The target was an antitoxin Xre/MbcA/ParS-like toxin-binding domain-containing protein from Xanthomonadales.

Target sequence: MLADLARQARAARGELQAAQETFARRALALYETLRIVDDSLVQLATHVLGNSVIASAWFSSRNHHLNQRSPLEVLMVGDREAVVNELMRLEHGVY

Starting minibinder: SDYPELLRLALAFSDAIDHYAETGDVTLAIAAFEELKKNPGRKAVLEHVSNLLAEFDDEEDEDEDPEDRVQRRLARLAARAR

All structures and effects on binding were inferred from computational predictions, not measured.

The binder was altered by Ser14Gln and Asp15Glu, both in helix 1, and its predicted grip on the target tightened. Ser14 had only grazed the target's Ala29, Leu30 and Thr33, whereas the longer glutamine packed against them and hydrogen-bonded to Thr33. Position 15 stayed in marginal contact with target Leu30, so glutamine's reach was the likelier explanation, although neither mutation was tested alone. This variant became the current lead.

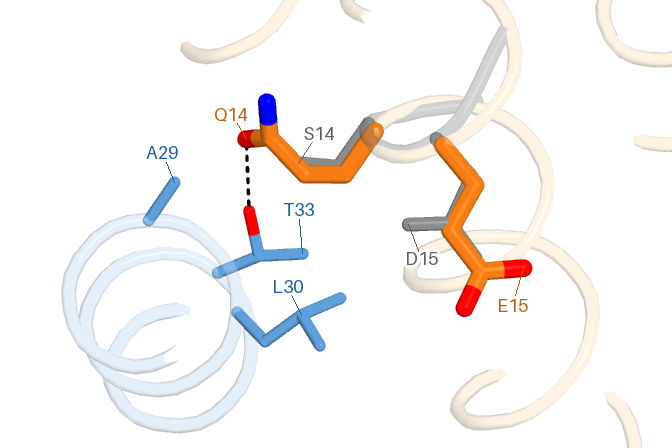
Ser14Gln and Asp15Glu beside target Ala29, Leu30 and Thr33, with old side chains in gray, new ones in orange and target residues in blue. Here and below, any dashes link polar atoms that lie close in one sampled model; some don't hold up in repeat predictions, and the text doesn't count them.

Tyr3Arg and Asp18Asn, in helix 1, made predicted binding much weaker. Tyr3 had rested on target Val37 and Asp38 and hydrogen-bonded to the latter. Arginine formed a salt bridge with Asp38 but brought its positive charge close to the target's Arg80. Neutral Asn18 gave up a salt bridge to target Arg26, and the binder's Leu7 and Arg8 lost their packing against target Met76. Repulsion and poorer packing may both have contributed.

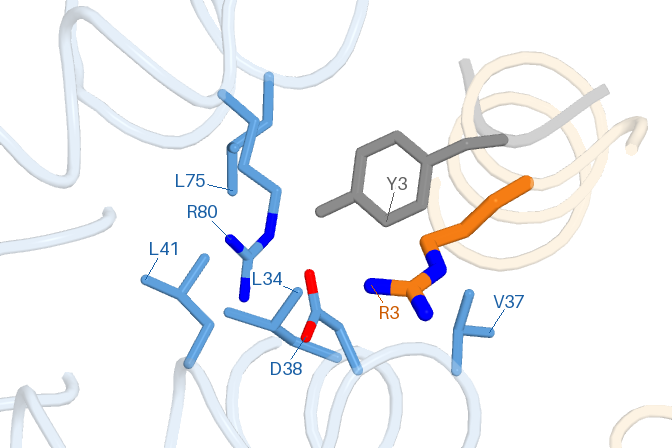
Tyr3Arg with target Val37, Asp38 and Arg80.

All told, the Tyr3Val and His48Phe variant was predicted to bind far more weakly than the current lead. Valine kept contact with target Val37 but lost Asp38. In helix 3, His48 had hydrogen-bonded to target Thr33 and leaned on Ile36; phenylalanine, which cannot make that bond, lay against target Ala29 and Leu30 instead. The binder shifted, and its Leu6 and Leu7 came away from target Val37.

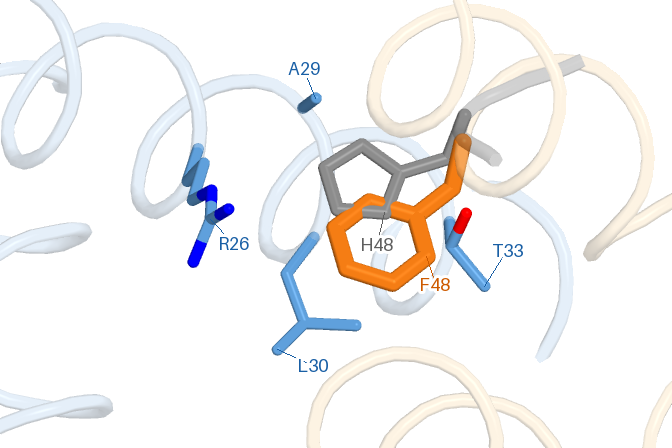
His48Phe near target Ala29, Leu30 and Thr33, with the old binder laid onto the new pose.

Through Leu6Ala, Leu11Ile and Gln14Glu the binder was modified along helix 1, and its computed affinity fell sharply. Leu6 had covered target Val37, Leu11 had sat among target Leu30, Thr33, Leu72 and Met76, and Gln14 had bonded to Thr33. The variant could not be placed reliably on the target, so there were no new contacts to explain the loss.

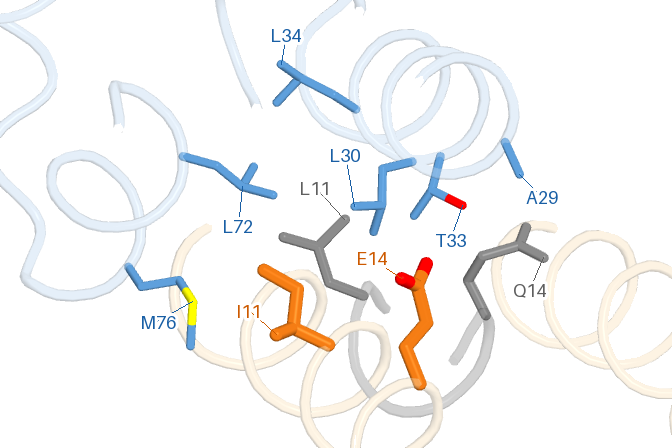
Leu11Ile and Gln14Glu with target Ala29, Leu30, Thr33, Leu72 and Met76.

The effect of Tyr3Ala and Ala10Arg on modelled binding, judged against the current lead, was a large reduction. No dependable bound arrangement emerged. Alanine removed the ring and hydroxyl that had engaged target Asp38, while arginine may have been too bulky where Ala10 had just brushed target Thr33 and Val37.

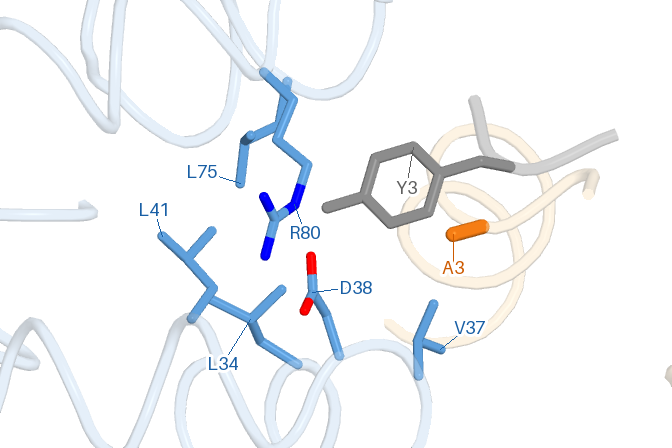
Tyr3Ala near target Val37, Asp38 and Arg80, with the variant laid onto the earlier design's pose.

The binder was altered by Arg8Gln and Leu11Ile, and its predicted grip loosened. Gln8 lay against target Met76 as arginine had, and hydrogen-bonded to its backbone. Ile11 retained target Leu30, Leu72 and Met76 but lost Thr33. Isoleucine branches nearer the backbone than leucine and may have fitted less well, though the charge removed at position 8 could also have mattered.

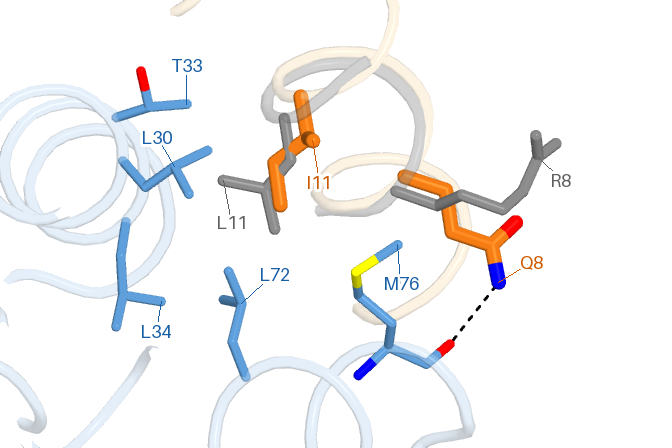
Leu11Ile and Arg8Gln with target Leu30, Thr33, Leu72 and Met76.

Leu6Val and Asp18Val made computed binding much weaker. Val6 still met target Val37, but Val18 scarcely reached target Arg26, with which aspartate had paired its charge. The binder's Leu11 also left target Leu72, and new contacts from its Tyr3 and Gln14 did not compensate. Valine offered no polar partner for arginine, and its low helix propensity may have hurt at both positions.

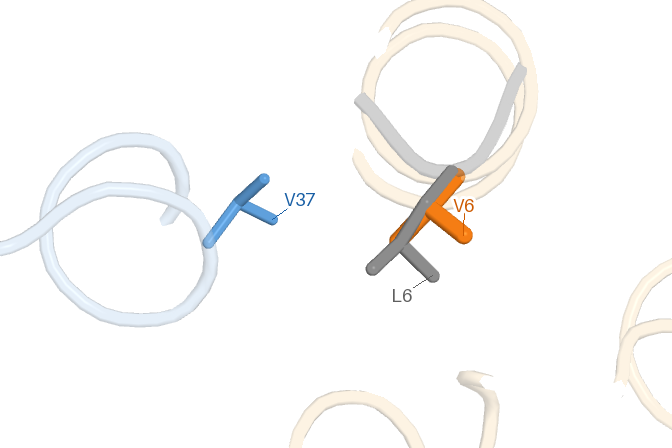
Leu6Val beside target Val37.

Overall, the Tyr3Ser, Leu7Phe and Gln14Asn variant was expected to bind far more weakly. Its position on the target was uncertain. Leu7 had nestled among target Leu34, Val37, Leu75 and Met76, where a rigid ring might not fit. Serine and asparagine were also shorter than the residues that had reached target Asp38 and Thr33.

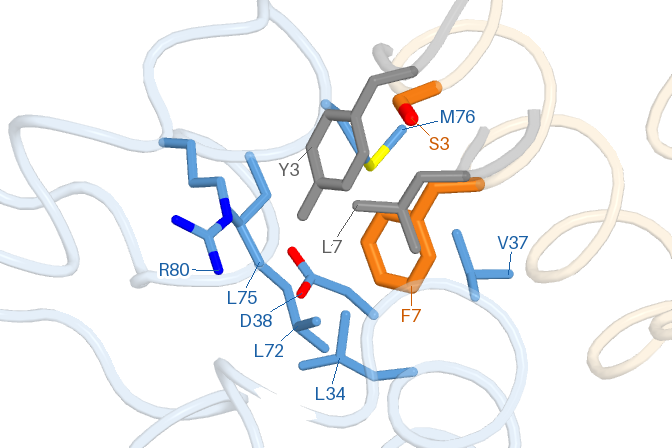
Leu7Phe and Tyr3Ser with target Leu34, Val37, Asp38, Leu75 and Met76.

With Leu6Ile and Arg8Ile, the binder's predicted affinity fell. Ile6 only skimmed target Val37, which leucine had covered, while Ile8 stayed on target Met76. The binder's Leu11 lost contact with target Leu72. The looser fit at position 6 suggested that shape mattered as well as hydrophobicity, but its effect could not be separated from the loss of arginine.

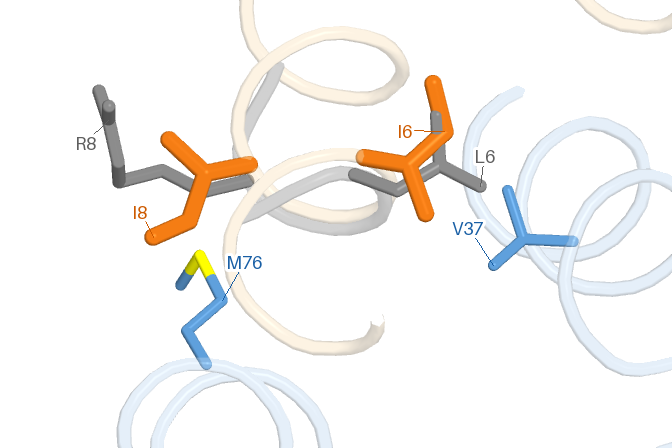
Arg8Ile and Leu6Ile with target Val37 and Met76.

Against the current lead, the effect of Arg8Gln, Gln14Glu and Ala44Leu was a large reduction in predicted binding. Local contacts explained little: Gln8 held target Met76, Glu14 kept the hydrogen bond to target Thr33, and Leu44 in helix 3 remained at the fringe of target Ile36. Elsewhere, the binder's Leu7, Leu11 and Glu22 lost their respective contacts with target Met76, Leu30 and Arg26. A charge at position 14 may have been costly beside nonpolar target residues.

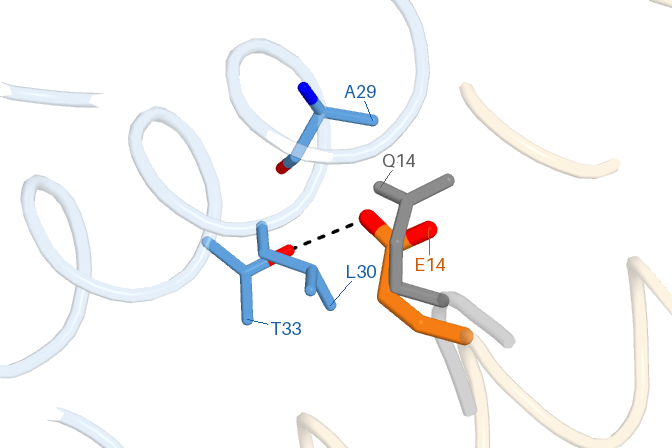
Gln14Glu with target Ala29, Leu30 and Thr33.

The binder was altered by Ala10Leu, Leu11Gly and Val45Gln, and its modelled grip loosened greatly. The prediction gave no trustworthy complex. Glycine removed the side chain lying between target Leu30 and Met76 and may have destabilized helix 1. The other mutations put larger residues where Ala10 and, in helix 3, Val45 had lightly touched target Val37.

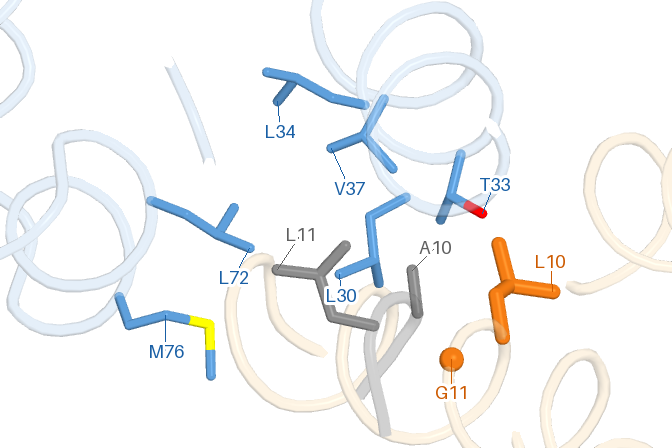
Leu11Gly and Ala10Leu with target Leu30, Thr33, Val37 and Met76.

Leu11Tyr and His48Met made predicted binding far weaker. Tyr11 kept leucine's partners and added a hydrogen bond to the backbone of target Leu30. However, the binder's Gln14 came off target Ala29 and Leu30, perhaps crowded by the ring, and its Glu22 lost the salt bridge to target Arg26. Met48 still touched target Thr33, but without histidine's hydrogen bond or its contact with target Ile36.

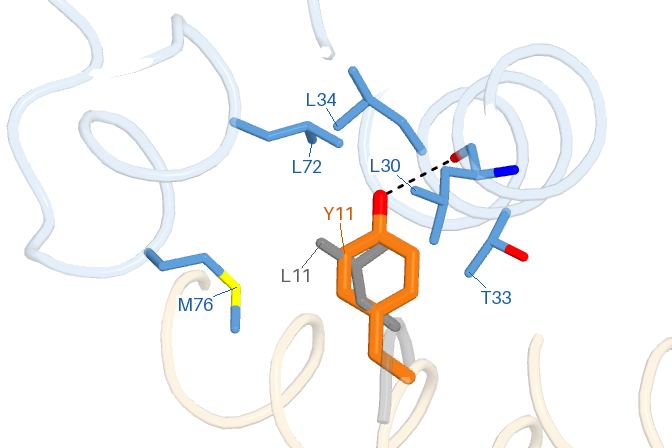
Leu11Tyr among target Leu30, Thr33, Leu72 and Met76.

All told, the Leu6Val and Glu22Asn variant bound much more weakly in the prediction. The shorter Val6 hardly reached target Val37, and Asn22 made no lasting contact where glutamate had paired with target Arg26. The binder's Leu7 also lost target Val37 and Met76, and its Leu11 lost target Thr33, suggesting that helix 1 sat less snugly along its length.

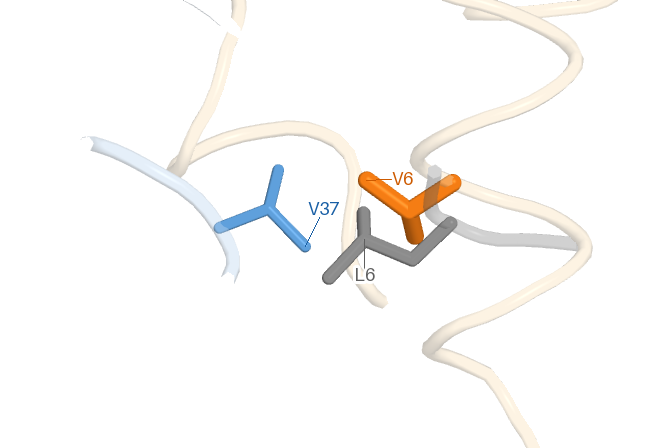
Leu6Val next to target Val37.

Through Leu11Lys and Glu22Ile the binder was modified in helix 1, and its computed affinity held about steady. Of leucine's target partners, Lys11 kept only Met76, and Ile22 lost the bridge to target Arg26. The binder shifted away from target Val37, bringing its Tyr3, Pro4 and Leu7 onto target Leu34, Met76 and Leu72, respectively. This new packing may have offset the losses. The current lead was retained.

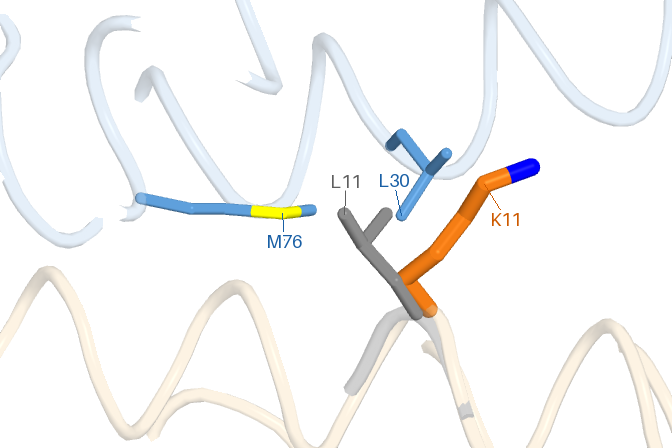
Leu11Lys near target Leu30 and Met76, with the old binder laid onto the new pose.

The effect of Arg8Val and Leu11Tyr on predicted binding was a large reduction from the current lead. Val8 preserved contact with target Met76. Tyr11 again bonded to the backbone of target Leu30, and the binder's Gln14 again lost target Ala29 and Leu30. The repeat suggested that tyrosine disturbed its neighbor one helical turn away, although valine may have added its own cost.

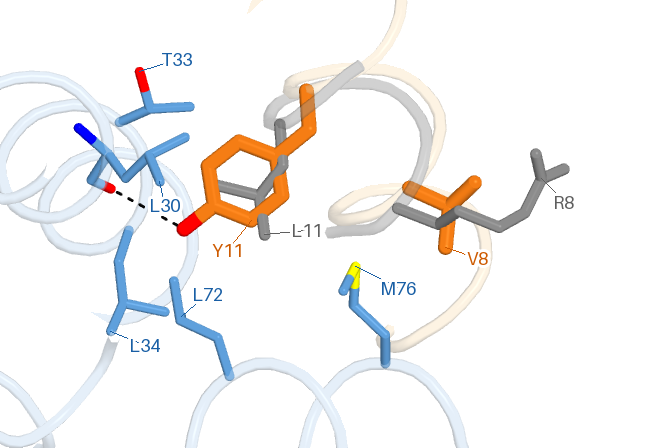
Leu11Tyr and Arg8Val with target Leu30, Thr33, Leu72 and Met76.

The binder was altered by Tyr3Ile, Arg8Leu and Leu11Val, and its expected grip became far looser. No reliable placement was found, leaving the cause open. The mutations removed the hydroxyl that had bonded to target Asp38, the long charged side chain over target Met76, and some of the reach toward target Leu30 and Leu72.

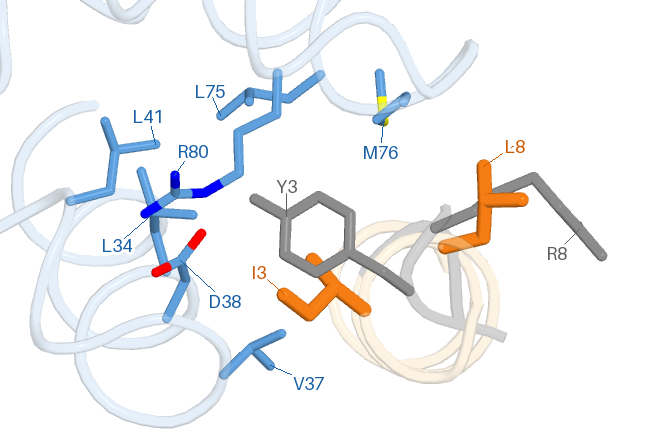
Tyr3Ile and Arg8Leu with target Val37, Asp38, Met76 and Arg80.

Pro4Ala, His19Asp and Ala44Pro made predicted binding stronger. In helix 1, Pro4 had rested on Gly78 in a target loop, whereas alanine only skimmed the stretch from Leu75 to Gly78. Position 19 had no stable target contact before or after, and position 44 still just grazed target Ile36. The binder's Tyr3 gained packing against target Arg80, which may have helped, but the contacts did not single out a cause. All three mutations were carried into the current lead.

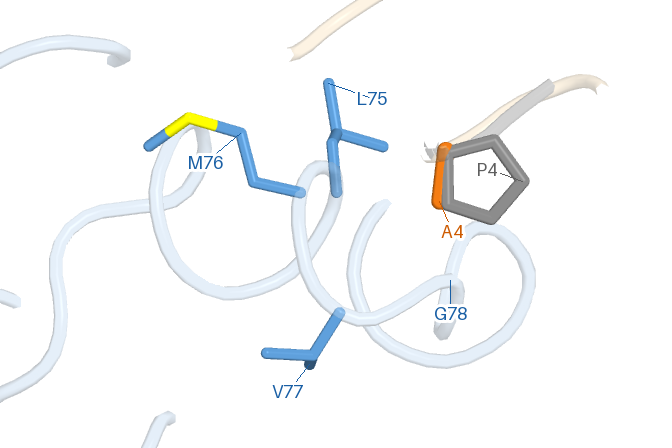
Pro4Ala beside target Leu75, Met76, Val77 and Gly78.

Overall, the Tyr3Phe, Leu6Trp and Asp18Glu variant was predicted to bind far more weakly than that new lead. Its binding geometry was unresolved. Phenylalanine lacked the hydroxyl that had bonded to target Asp38, tryptophan added bulk where leucine had met target Val37, and glutamate lengthened the side chain facing target Arg26. Any of these could have contributed.

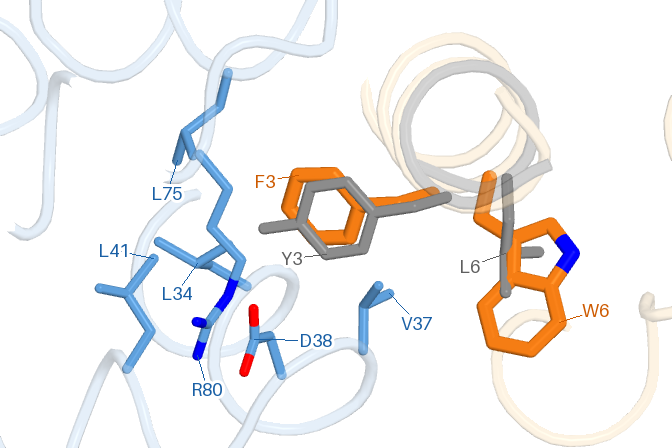
Tyr3Phe and Leu6Trp with target Leu34, Val37, Asp38 and Arg80.

The best design carried Pro4Ala, Ser14Gln, Asp15Glu, His19Asp and Ala44Pro. It was predicted to bind far better than the starting minibinder, with a confidently modelled interface.

Final sequence: SDYAELLRLALAFQEAIDDYAETGDVTLAIAAFEELKKNPGRKPVLEHVSNLLAEFDDEEDEDEDPEDRVQRRLARLAARAR

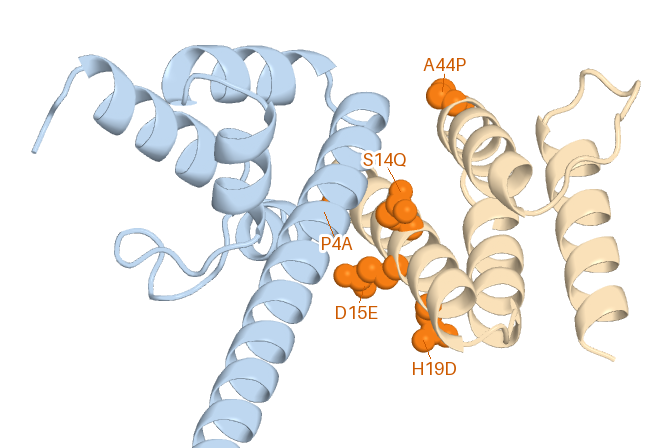
The final complex, with the target in pale blue, the binder in pale orange and side chains that differ from the start as orange spheres.

The predictions favored a binder whose helix 1 laid leucines on the target's nonpolar surface: Leu6 on Val37, Leu7 among Leu34, Val37, Leu75 and Met76, and Leu11 against Leu30, Thr33 and Met76. Around these they favored side chains that both packed and hydrogen-bonded: Tyr3 to target Asp38, Arg8 to the backbone of target Met76, and Gln14 and helix 3's His48 to target Thr33. The binder's Glu15 lay on target Leu30, and its acidic Asp18 and Glu22 faced target Arg26, with Glu22 forming a salt bridge.

The predictions disfavored every variant that replaced the binder's Tyr3, Leu6, Leu7, Arg8, Gln14, Asp18 or His48, and those with glycine, tyrosine or a beta-branched residue at position 11. Mutations always came in groups, so these preferences were inferences about individual positions. Leu11 and Glu22 were not indispensable, since lysine and isoleucine together were tolerated in a shifted pose, though with no predicted gain.